Minibinder design against an Oscillospiraceae helix-turn-helix protein

The target was a helix-turn-helix protein, or possibly one domain of it, from unclassified Oscillospiraceae.

Target sequence: MKKSERAIRNDYLPVASVFGRNIKSFRNIDGSSIRDFSKKIRYDRNRLSDLEEGFQNIRLSTAIRIAKAIDVRLDLLFDKSFIDDHERFLHEHFINLDYLSLFISNVEKKIKNSSLKKTNTFSHTEKAFRILGHKVSDPMIGSLGEMAEELNVPLSELLKEKNS

Starting binder sequence: DDDDDDDDRDDDADLERLKALMEAEFDRTLSERGEGISPEAREHFRSLVAAIFTLLRMLARGEDGMDPEVVQDALDALAAMRELVEEEAQ

This is the structural model for those sequences.
Amino acid sequence: MKKSERAIRNDYLPVASVFGRNIKSFRNIDGSSIRDFSKKIRYDRNRLSDLEEGFQNIRLSTAIRIAKAIDVRLDLLFDKSFIDDHERFLHEHFINLDYLSLFISNVEKKIKNSSLKKTNTFSHTEKAFRILGHKVSDPMIGSLGEMAEELNVPLSELLKEKNS
Amino acid sequence: DDDDDDDDRDDDADLERLKALMEAEFDRTLSERGEGISPEAREHFRSLVAAIFTLLRMLARGEDGMDPEVVQDALDALAAMRELVEEEAQ
Repeated sequence: MKKSERAIRNDYLPVASVFGRNIKSFRNIDGSSIRDFSKKIRYDRNRLSDLEEGFQNIRLSTAIRIAKAIDVRLDLLFDKSFIDDHERFLHEHFINLDYLSLFISNVEKKIKNSSLKKTNTFSHTEKAFRILGHKVSDPMIGSLGEMAEELNVPLSELLKEKNS
Repeated sequence: DDDDDDDDRDDDADLERLKALMEAEFDRTLSERGEGISPEAREHFRSLVAAIFTLLRMLARGEDGMDPEVVQDALDALAAMRELVEEEAQ
């Protein structure tokens, strides 16, 4: 495996830091060593410490795999407040969703709701996101975080099912 | 999983230049039409541009760089949005 100093420097992002701290918090509750935990989540042992410190800009597919392996909802691993609520790790189980489609759908809803008028603009915006979103394959979490920041919305909200 | 050595930075720079050109063209259109375009339409257009270029950056970070067809789809979507903004200014 190969480290990239460029990606590490480019990607100390709040998003990667939140994810890493939540993962570290889970490992501490689980009581696992770096070695055992890296096997559990199928992540390089030599890079797990960097992941926990927020220096790994991982792909969405990798984040999903890790969430599934530890049986925690993906959106909670991006929630800043989750670090301090260890009881939720026990009860907020992984949900197997098409998270990329969910993210794109939630972004579409947020753009729609940020307008003061309902216009034909929304149908063009929805079409643009549908066309372009269909072509996105496996983005890095840093890019998802950038979108969330541009929309002034937490990434965790964009990875959560909505009640409507 | 370990896409740390991604060197698609040239595509990112090209996208930022395209974004700047489109924003400058939008501002020029507003200047030519005076103050007919509402603050809400301006904000919506800028949010759409930002969101679309973030999607384009996600695509460009693929191994082979930006697909010209994807760029054209984004330009078509932005052109449609530009026409709606211009209609509102009339």

None of these binders was made or assayed, and all structures and binding effects are computed predictions.

The first mutant changed Val70 to Gln and Ala77 to Ile in the binder's third helix. Neither had definable contacts, because the starting design could not be placed reliably on the target. The pair was predicted to strengthen binding and became the incumbent. Gln70 lay against target Lys135, and Ile77 against target Ala128 and Leu132. Extra hydrophobic surface may have anchored the helix, though neither swap was tried alone.

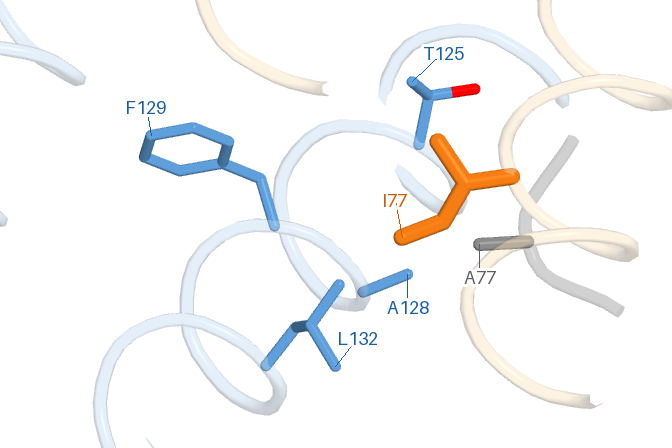
Ala77 to Ile, with the old side chain gray, the new one orange, and target Thr125, Ala128, Phe129 and Leu132 blue. Only one of the repeated predictions is pictured each time, with dashes for its possible hydrogen bonds; the text follows the consensus of the predictions, so the two can differ.

Glu40 to Asp and Met58 to Leu came next, both in the second helix. Glu40 had grazed target Ser115, while Met58 had nestled among target Phe103, Val136, Pro139, Ser143, Leu144 and Met147. Predicted affinity fell sharply, and the mutant had no reliable placement. Branched leucine may fit this pocket less well than flexible methionine, although Asp40 could have contributed.

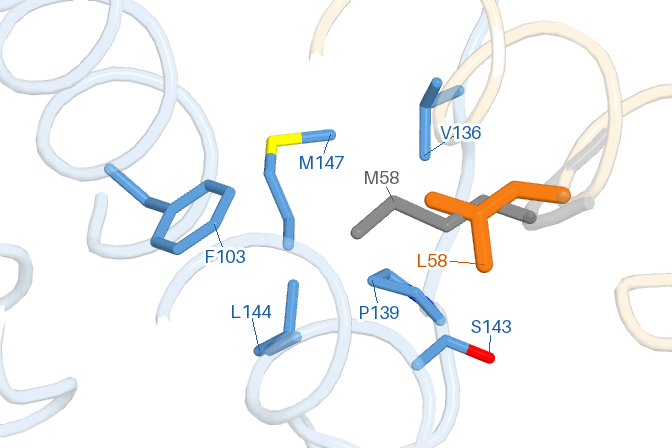
Met58 to Leu, with target Phe103, Val136, Pro139, Leu144 and Met147.

Leu59 to Lys replaced a binder side chain that rested on target Leu132, Lys135 and Val136. It was expected to hurt badly. No dependable binding arrangement emerged, possibly because the swap put a positive charge beside target Lys135.

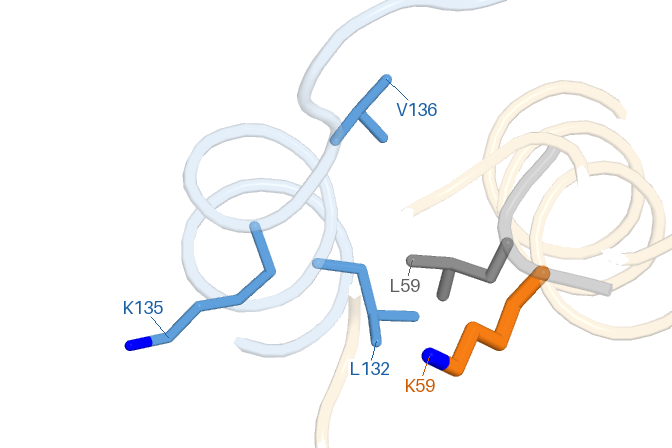
Leu59 to Lys, with target Leu132, Lys135 and Val136.

Another mutant combined Ala51 to Lys with Arg61 to Leu. Ala51 had touched target Phe129 and Met147, and Arg61 had made a hydrogen bond to target Ser143 and a salt bridge with target Glu146. The swaps were predicted to weaken binding greatly, leaving the binder's position uncertain. Burying a lysine could explain this, as could losing polar contacts at position 61.

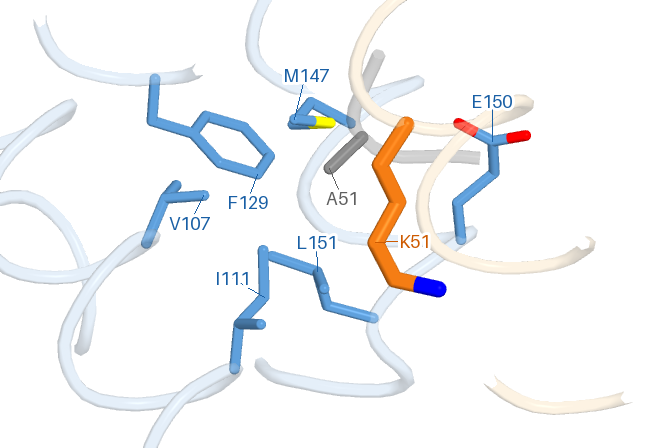
Ala51 to Lys, with target Ile111, Phe129, Met147 and Leu151.

Asp73 to Thr exchanged a third-helix residue that formed a salt bridge with target Lys135. Predicted affinity rose substantially, making this mutant the incumbent. Thr73 sat against target Ala128 and Leu132. This nonpolar patch probably accommodated threonine's methyl group better than a carboxylate, outweighing the lost salt bridge.

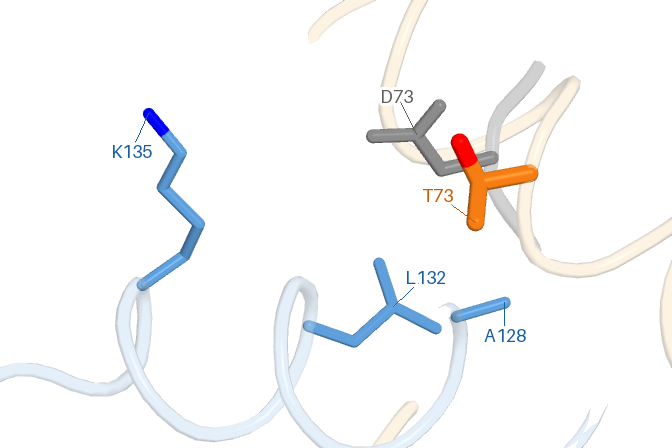
Asp73 to Thr, with target Ala128, Leu132 and Lys135.

Leu59 to Gln was paired with Arg61 to Glu. Leu59 still touched target Leu132, Lys135 and Val136, and Arg61 still engaged target Ser143 and Glu146. Together the swaps were expected to help, and both passed into the new incumbent. The binder shifted, and Gln59 hydrogen-bonded to the backbone of target Leu132 while staying against Lys135 and Val136. Glu61 hydrogen-bonded to target Ser143 and the Met140 backbone, and made a backbone-mediated hydrogen bond with the target's own Arg59. These bonds may account for the gain, but neither swap can be credited separately.

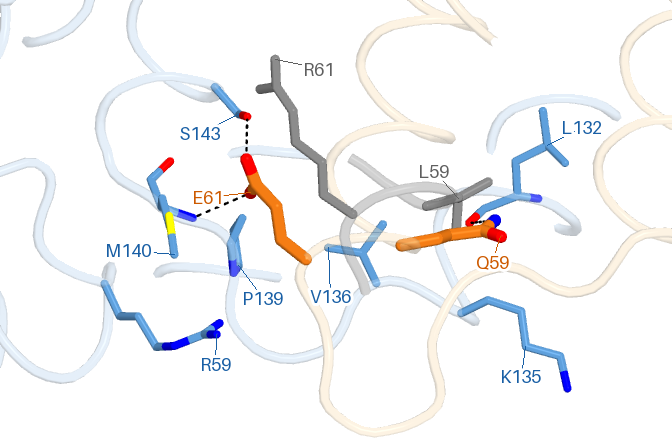
Leu59 to Gln and Arg61 to Glu, with target Arg59, Leu132, Lys135, Met140 and Ser143.

Arg57 to Ala and Met58 to Lys altered, respectively, a salt-bridge partner of target Glu146 and the occupant of the target's Phe103 pocket. Predicted affinity fell steeply, and the mutant could not be positioned with confidence. A charge in that largely hydrophobic pocket was probably costly, and the missing salt bridge may have compounded it.

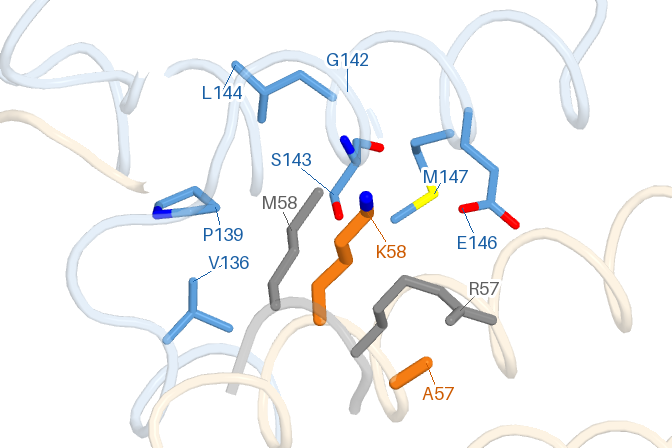
Arg57 to Ala and Met58 to Lys, overlaid on the incumbent's pose, with target Val136, Pro139, Glu146 and Met147.

Ala51 to Leu and Thr54 to Leu enlarged two binder residues that touched target Met147. This was predicted to weaken binding. Leu51 reached target Ile111, Phe129, Met147, Glu150 and Leu151, and Leu54 met Glu146 and Met147. However, binder Lys19 lost its salt bridge with target Glu150, and binder Met58 lost contact with target Leu144. The added bulk may have disturbed the helix's seating.

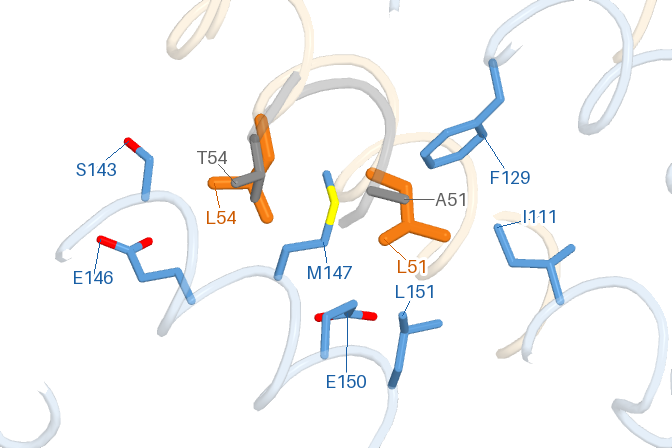
Ala51 to Leu and Thr54 to Leu, with target Phe129, Glu146, Met147 and Glu150.

Thr54 to Leu was also combined with Asp64 to Gly. Thr54 had leaned on target Met147, whereas Asp64, in a loop, had no lasting target contact. The pair was expected to hurt. Gly64 remained unengaged, Leu54 again met target Glu146 and Met147, and the same Lys19 and Met58 contacts disappeared, pointing toward the shared leucine.

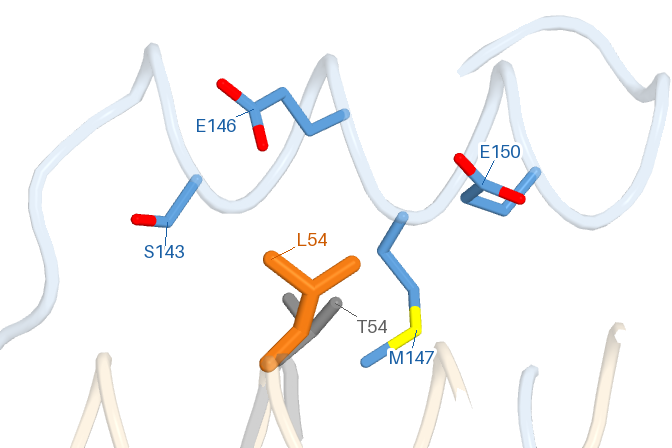
Thr54 to Leu, with target Ser143, Glu146, Met147 and Glu150.

In the following mutant, Leu48 to Gln accompanied Leu84 to Ala. Leu48 had contacted target Thr125, and Leu84 target Asn120 and His124. Predicted affinity fell. Gln48 hydrogen-bonded to target Thr121 and Thr125, but Ala84 only skimmed the target, and binder Ile52 and Gln59 lost their hold on target Leu132. The new bonds apparently did not repay those losses.

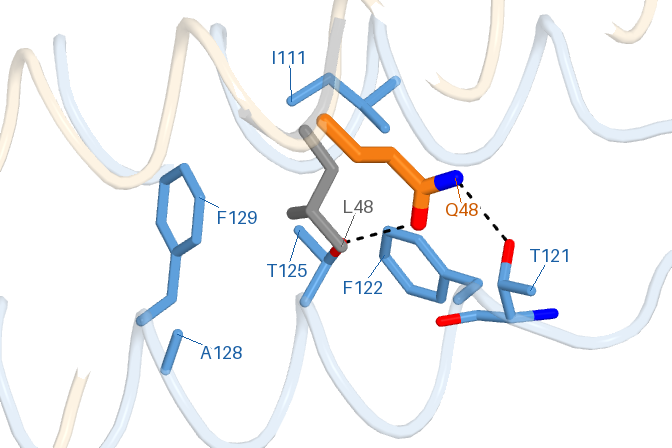
Leu48 to Gln, with target Ile111, Thr121 and Thr125.

Leu48 to Gln was then tried alone, replacing the leucine against target Thr125. It was predicted to weaken binding. Gln48 formed the same hydrogen bonds, but the binder moved, separating its Ala51 from target Met147 and its Ile52 from target Leu132. Satisfying the glutamine may have drawn the helix away from its hydrophobic contacts.

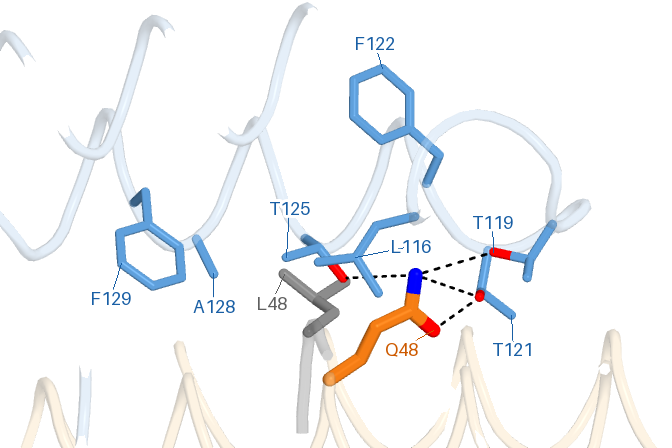
Leu48 to Gln, with target Thr121, Phe122, Thr125 and Phe129.

Thr54 to Leu by itself isolated the change at the contact with target Met147. Predicted affinity fell here too. Leu54 touched target Glu146 and Met147, and binder Lys19 again lost target Glu150, as in every mutant with this swap. Leucine seemed too bulky or too nonpolar for this acidic border.

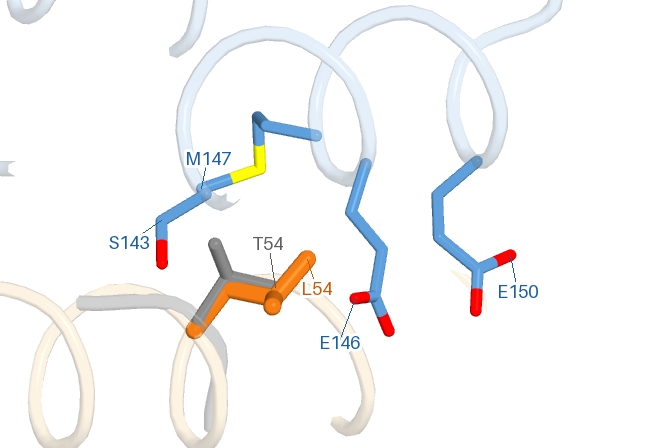
Thr54 to Leu alone, with target Glu146, Met147 and Glu150.

Ala41 to Val came with Gln70 to Phe. Ala41 had brushed target Leu116, and Gln70 had lain against target Leu132 and Lys135. The combination was expected to hurt. Val41 settled against Leu116 and Phe70 kept the glutamine's partners, but binder Gln59 lost its backbone hydrogen bond and its contact with target Val136. The ring may have crowded Gln59, though Val41 was not ruled out.

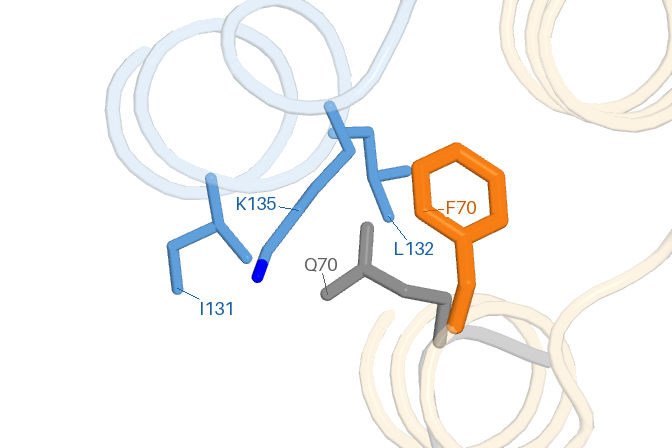
Gln70 to Phe, with target Ile131, Leu132 and Lys135.

Ala51 to His and Leu55 to Arg changed the middle of the second helix, where Ala51 touched target Met147 and Leu55 touched target Phe129, Leu132 and Met147. Predicted affinity fell drastically, and no credible bound position remained. Large polar side chains were probably ill suited to this hydrophobic surface.

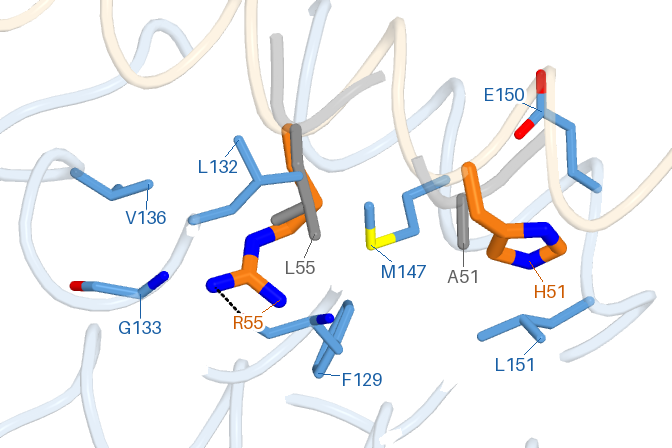
Ala51 to His and Leu55 to Arg, with target Phe129, Leu132 and Met147.

Gly62 to His was joined with Gln70 to Met. Gly62, in a loop, had only glanced off target Ser137, while Gln70 contacted target Leu132 and Lys135. These swaps were predicted to weaken binding severely. His62 hydrogen-bonded to the Ser137 backbone and Met70 kept the glutamine's partners, but the binder shifted, parting its Lys19 from target Glu150 and its Ile52 from target Ala128. The contacts did not explain so large a drop, although the loop may have needed glycine's flexibility.

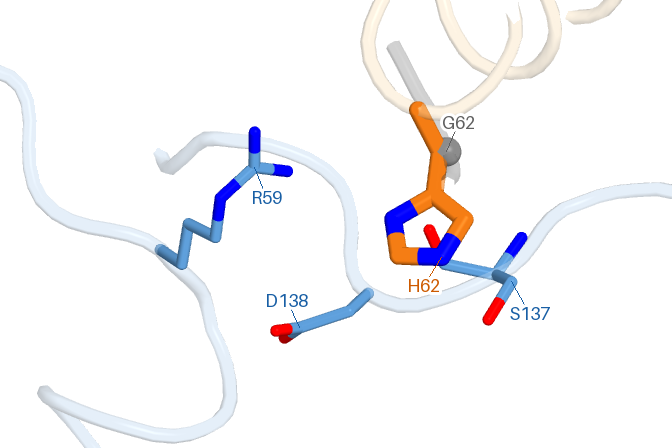
Gly62 to His, with target Arg59, Ser137 and Asp138.

The best design overall carried Leu59 to Gln, Arg61 to Glu, Val70 to Gln, Asp73 to Thr and Ala77 to Ile. It had a confidently modelled interface and was predicted to bind far more strongly than the start.

Its sequence: DDDDDDDDRDDDADLERLKALMEAEFDRTLSERGEGISPEAREHFRSLVAAIFTLLRMQAEGEDGMDPEQVQTALDILAAMRELVEEEAQ

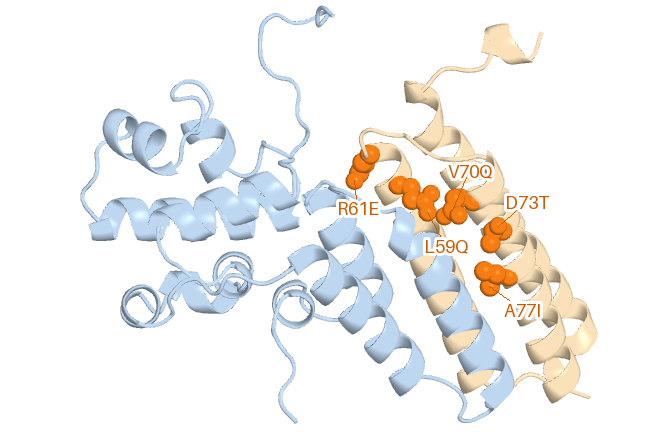
The final complex, with the target pale blue, the binder pale orange and the side chains changed from the start as orange spheres.

Against this target, the predictions favored a hydrophobic core on the binder's second helix: Met58 in the target's Phe103 pocket, Leu55 and Ile52 on the surface around target Leu132, Leu48 on target Thr125, and small Ala51 and Thr54 beside target Met147. On the third helix, they favored uncharged Gln70, Thr73 and Ile77 along the target's His124 to Lys135 stretch, with Thr73, which ended up against target Ile131, the best-supported single gain. At the rim, they favored Gln59 and Glu61 hydrogen-bonding to the target backbone, while binder Arg57 and Lys19 paired with target Glu146 and Glu150.

Taken singly, Lys at 59, Gln at 48 and Leu at 54 were disfavored. Paired swaps also cautioned against charge or extra bulk at 51, charge at 55, and replacing Met58, Gly62 or Gln70. New contacts were generally not predicted to pay when they displaced existing ones.